The target was the Immunity protein 40 domain-containing protein from Campylobacter, or possibly one domain of it.

Target sequence: MNERNNFILIEELFFKNLNEIAYNYENVIKKIKVLELKGFVILGGDVIKYDGDTVKYTYDNWYFNPDEYSYDILKYSAQKAIDYIEKYNEIDKDCFYSLCVEKL

Starting minibinder sequence: MEIERKMAEKLLRDALEAYEKFRRGEISIEDLRGYLLRALGILVAYPEIELTEEIRSKAKKAIEIYESNELLRNSAKLKYLVRKVKEQLGI

All structures and binding effects described here were computed, not measured.

## Candidate 1: M7L+S75K

M7L+S75K was predicted to impair binding severely relative to the starting design, which remained the baseline. Binder Met7, in helix 1, had rested against target Phe15, while loop residue Ser75 grazed target Asp46 and Asn61. The candidate could not be placed reliably on the target. Lysine may have crowded the loop, but neither substitution was tested alone.

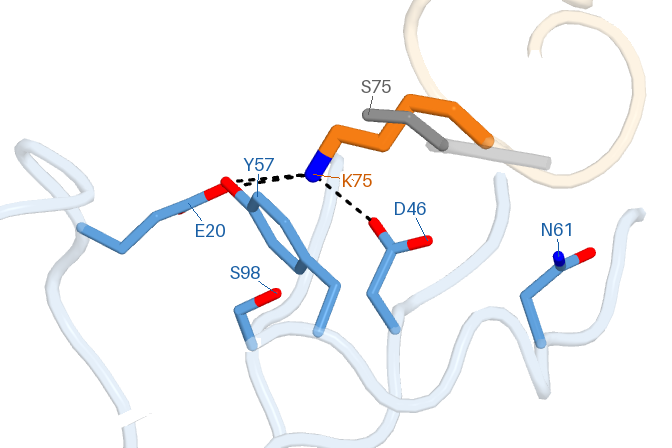
S75K near target Asp46, Tyr57 and Asn61, with the old side chain gray, the new one orange and target residues blue. Here and below, any dashes link polar atoms that lie close in one sampled model; only those that persist from model to model count as bonds in the text.

## Candidate 2: K77R+K79R

K77R+K79R, in helix 5, gave a large predicted gain and became the baseline. Binder Arg77 kept lysine's packing against target Glu20 and Cys100 and its backbone hydrogen bond to Asp46. Binder Arg79 still lay against target Tyr63, but added hydrogen bonds to Asn61 and the Trp62 backbone. Its guanidinium group, able to donate in several directions, offered a plausible explanation, although either substitution could have contributed.

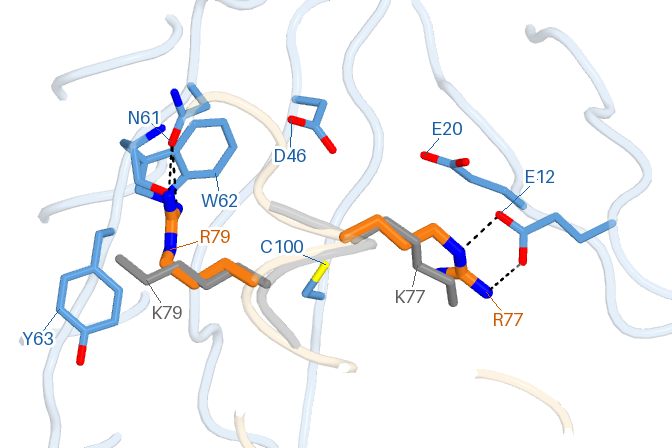
K77R+K79R with target Glu20, Asp46, Asn61, Trp62, Tyr63 and Cys100.

## Candidate 3: R77L

A large predicted loss followed R77L, and no dependable complex emerged. Leucine could in principle have kept the backbone bond to target Asp46, so the side chain was the likelier cause: the site beside target Glu20 appeared to prefer a long, positive residue.

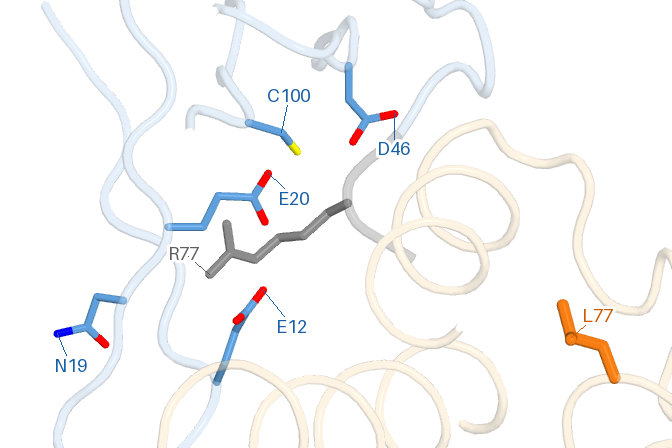
R77L overlaid on the baseline pose, near target Glu20, Asp46 and Cys100.

## Candidate 4: A45S+R79E

A45S+R79E was predicted to impair binding greatly, leaving the binder's placement uncertain. Binder Ala45, in helix 2, had touched target Lys16. Glutamate at binder position 79 could not donate arginine's hydrogen bonds to target Asn61 and the Trp62 backbone, a likely cost that could not be separated from the serine's effect.

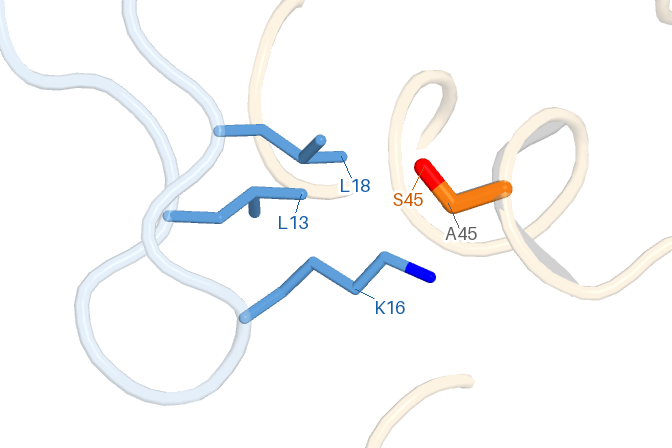
A45S overlaid on the baseline pose, near target Leu13, Lys16 and Leu18.

## Candidate 5: L37V

L37V was predicted to improve binding and was carried forward. In helix 2, leucine had only brushed target Glu12, whereas the shorter, branched valine settled against it. Elsewhere, binder Ile3 gained contact with target Phe15 as binder Ile42 lost it, and binder Tyr46 formed a hydrogen bond to the target's Lys16 backbone. The smaller residue may have let the helix seat differently.

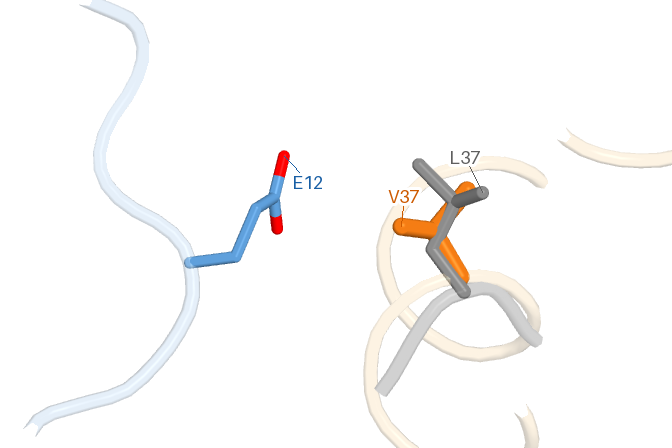
L37V beside target Glu12.

## Candidate 6: E30Y+N74Q

E30Y+N74Q brought a predicted loss. Binder Tyr30 packed against target Tyr57, which glutamate had only skimmed, and binder Gln74 kept asparagine's contacts while adding a hydrogen bond to target Asn61. Binder Ser75 and Ile42 also gained contacts, but Ile3 left target Phe15, and binder Tyr46 lost its bond to the target's Lys16 backbone. These mixed changes did not clearly explain the loss.

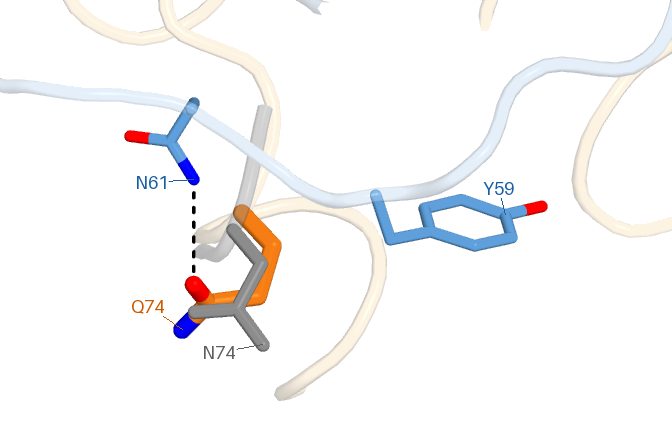
N74Q with target Tyr59 and Asn61.

## Candidate 7: S75N+R77I+R83H

The predicted loss from S75N+R77I+R83H was large, with no reliable binding geometry. In the baseline, binder Ser75 lightly touched target Asp46, while binder Arg77 and Arg83 formed salt bridges with target Glu20 and Glu102, respectively. Isoleucine and a mostly neutral histidine were probably poor partners for these acids, though the individual effects were unresolved.

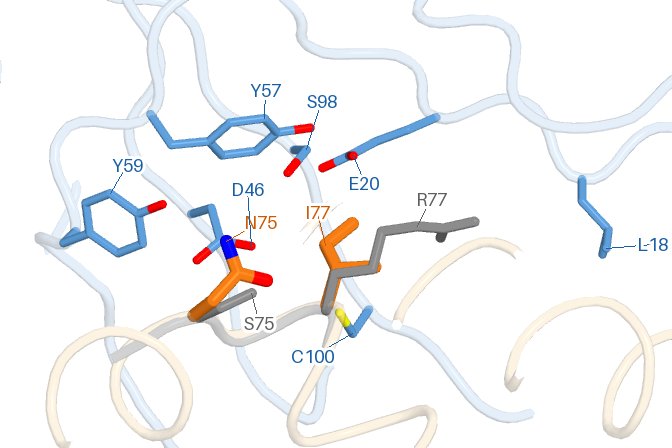
S75N+R77I overlaid on the baseline pose, near target Glu20, Asp46 and Tyr57.

## Candidate 8: R33E

R33E was predicted to impair binding sharply. Binder Arg33, in helix 2, had formed a salt bridge with target Glu20, hydrogen-bonded to Tyr57 and lain against Tyr57 and Tyr59. The candidate had no trustworthy pose, plausibly because the charge reversal turned attraction to Glu20 into repulsion.

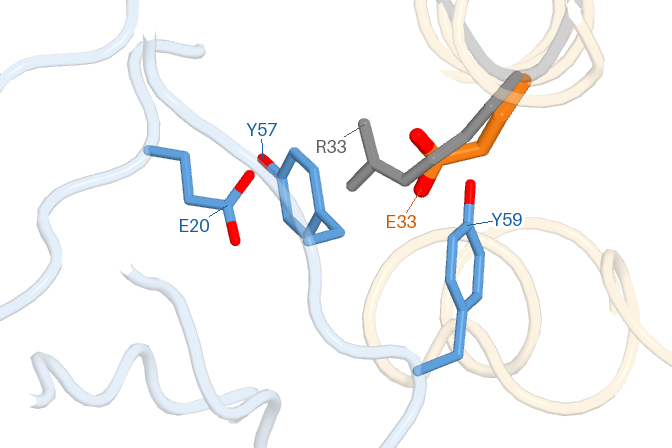
R33E overlaid on the baseline pose, near target Glu20, Tyr57 and Tyr59.

## Candidate 9: R33I

R33I also produced a large predicted loss and an unresolved complex. Repulsion was therefore unlikely to be the whole story at this position. Isoleucine carried no charge, but lacked the reach and polar groups with which arginine had engaged target Glu20 and Tyr57.

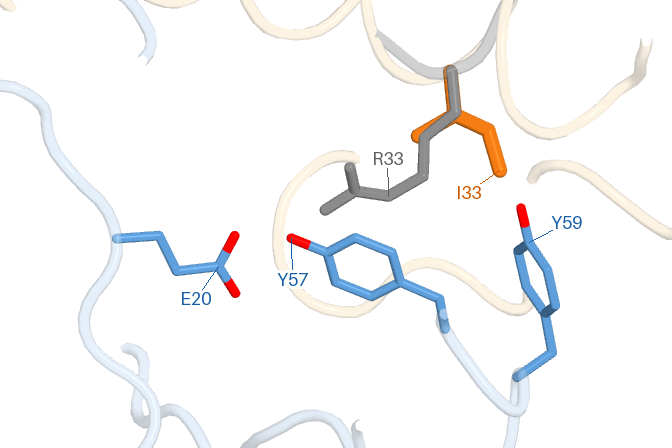
R33I overlaid on the baseline pose, near target Glu20, Tyr57 and Tyr59.

## Candidate 10: L12F

L12F left predicted binding essentially unchanged and was not kept. Neither side chain at this helix 1 position made lasting contact with the target. Elsewhere, binder Arg77 regained target Cys100, while binder Ile3 lost target Phe15.

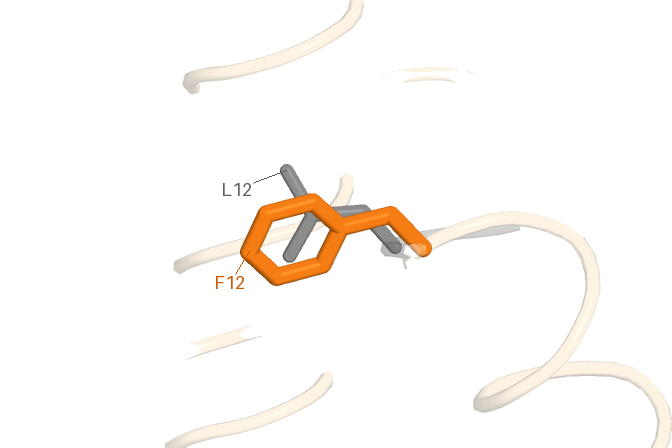
L12F, with no target residue close enough to be drawn.

## Candidate 11: L11D+R33Q

L11D+R33Q was predicted to impair binding. Binder Asp11 gave up leucine's faint contact with target Leu13. Binder Gln33 stayed against target Tyr57 and Tyr59 and hydrogen-bonded to the latter, but the Glu20 salt bridge and Tyr57 hydrogen bond disappeared. Binder Ile3 and Tyr46 also lost contacts with target Phe15 and Lys16, respectively. A flexible, neutral amide seemed to fill part of arginine's role.

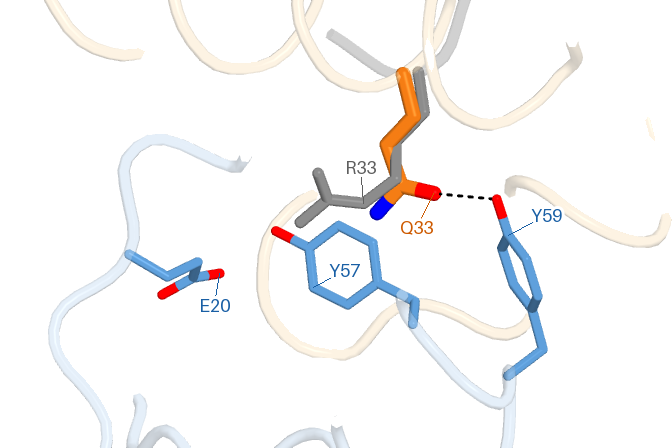
R33Q with target Glu20, Tyr57 and Tyr59.

## Candidate 12: R33F+Y46V

With R33F+Y46V came a large predicted loss, and the binder could not be positioned with confidence. Phenylalanine offered a ring to the target's tyrosines but no charge for its Glu20. Valine removed the binder's loop tyrosine, which had packed against target Phe15 and Lys16 and bonded to their backbone. Either substitution could have mattered.

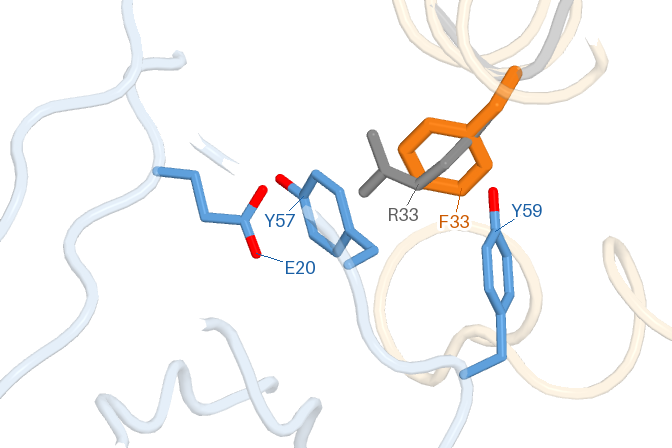
R33F overlaid on the baseline pose, near target Glu20, Tyr57 and Tyr59.

## Candidate 13: S75V+K84Y

S75V+K84Y was predicted to impair binding strongly. Binder Val75 leaned on target Tyr57 and Tyr59, whereas serine had grazed Asp46, and binder Tyr84 replaced a salt bridge to target Glu102 with a hydrogen bond. The binder shifted, its Ile3 and Tyr46 parting from target Phe15 and Lys16, respectively. The displacement and lost charge pairing may have outweighed the new packing.

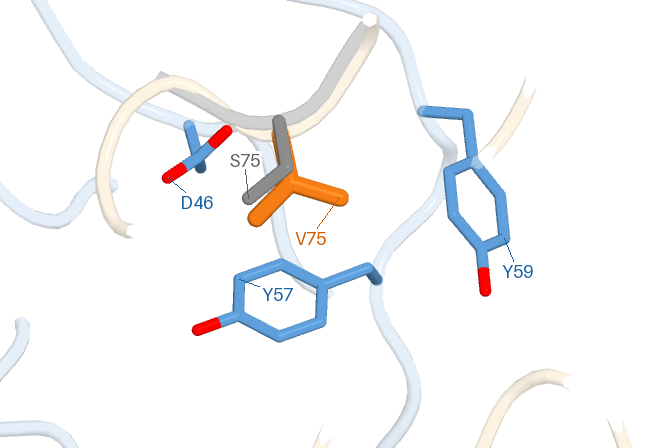
S75V with target Asp46, Tyr57 and Tyr59.

## Candidate 14: E30D+G34Y+Y46S

E30D+G34Y+Y46S yielded a large predicted gain and became the baseline. Where glutamate had made only glancing contact, the shorter binder Asp30 packed against target Tyr57 and hydrogen-bonded to its backbone and to Tyr59. Binder Tyr34 reached the target's Glu11 backbone with a hydrogen bond, whereas glycine had scarcely met Glu12. Binder Ser46 exchanged tyrosine's contacts for a hydrogen bond to target Lys16.

Beyond these sites, binder Glu4 formed a salt bridge with target Lys16, binder Ile29 met target Tyr59, and binder Arg38 bonded to the target's Glu12 backbone, although binder Ile3 left target Phe15. A better polar fit along helix 2 probably helped, but no single substitution could be credited.

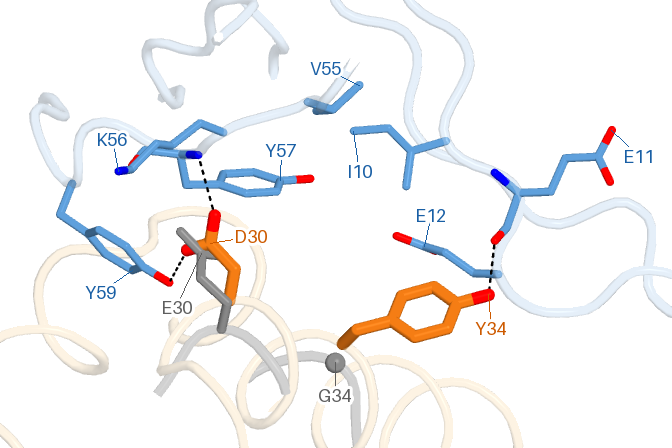
E30D+G34Y with target Glu11, Glu12, Tyr57 and Tyr59.

## Candidate 15: Y34N+A76H+K84R

Y34N+A76H+K84R led to a large predicted loss, without a credible docked arrangement. Binder Ala76 had sat against target Gly45, with its backbone bonded to Asp46, so histidine may have been too bulky. Binder Asn34 may also have fallen short of the target's Glu11 backbone, while binder Arg84 retained the charge suited to target Glu102. The cause was not isolated.

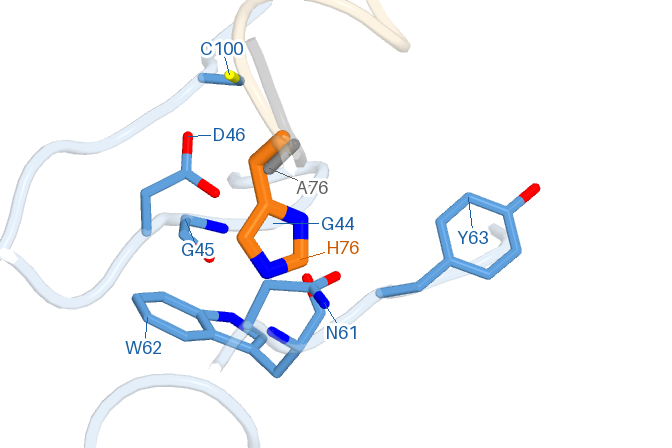
A76H overlaid on the baseline pose, near target Gly44, Gly45 and Asp46.

## Candidate 16: R33I

On the new baseline, R33I was again predicted to impair binding severely, and no reliable pose was found. The added helix 2 contacts apparently could not compensate for losing arginine's hold on target Glu20, Tyr57 and Tyr59.

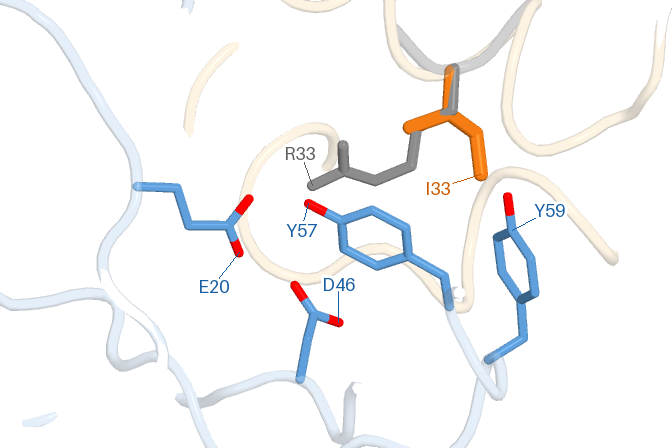
R33I overlaid on the baseline pose, near target Glu20, Asp46, Tyr57 and Tyr59.

## The resulting design

Candidate 14 ranked highest, with a large predicted gain over the start and a confidently modelled interface. It carried E30D+G34Y+L37V+Y46S+K77R+K79R.

Final sequence: MEIERKMAEKLLRDALEAYEKFRRGEISIDDLRYYLVRALGILVASPEIELTEEIRSKAKKAIEIYESNELLRNSARLRYLVRKVKEQLGI

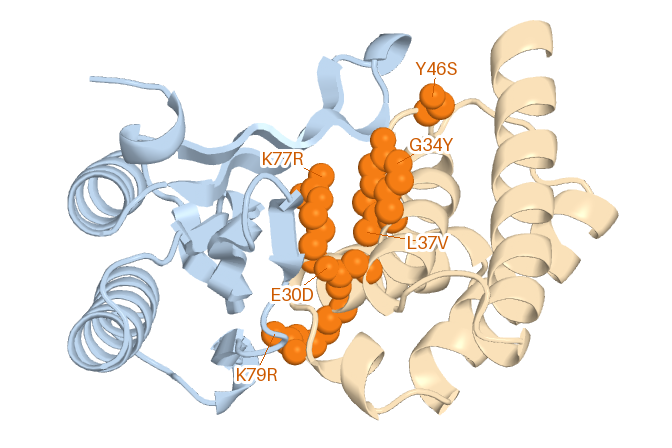
The final complex, with the target pale blue, the binder pale orange and side chains that differ from the start as orange spheres.

## What the predictions favored

The predictions favored long, positive binder side chains facing the target's acids. The clearest cases were Arg33, beside target Glu20, Tyr57 and Tyr59, and Arg77, which finally packed against target Glu20 and formed a salt bridge with Glu12. With support only from combined substitutions, they also favored binder Arg79 as a hydrogen-bond donor to target Asn61 and the Trp62 backbone, and binder Arg83 and Lys84 opposite target Glu102.

Along binder helix 2, the preferred pattern was a compact Val37 against target Glu12, with a short acid at position 30 and a tyrosine at 34 reaching the target's backbone. Nonpolar packing came from binder Met7 and Ile42 on target Phe15, binder Ile29 and Leu71 on target Tyr59, and binder Tyr80 on target Leu43 and Cys100.

The predictions disfavored an acid at binder position 33 and branched hydrophobic residues at 33 or 77. Enlarging binder Ser75 or Ala76, or removing positive charge at 79, 83 or 84, also accompanied large predicted losses, though always alongside other substitutions.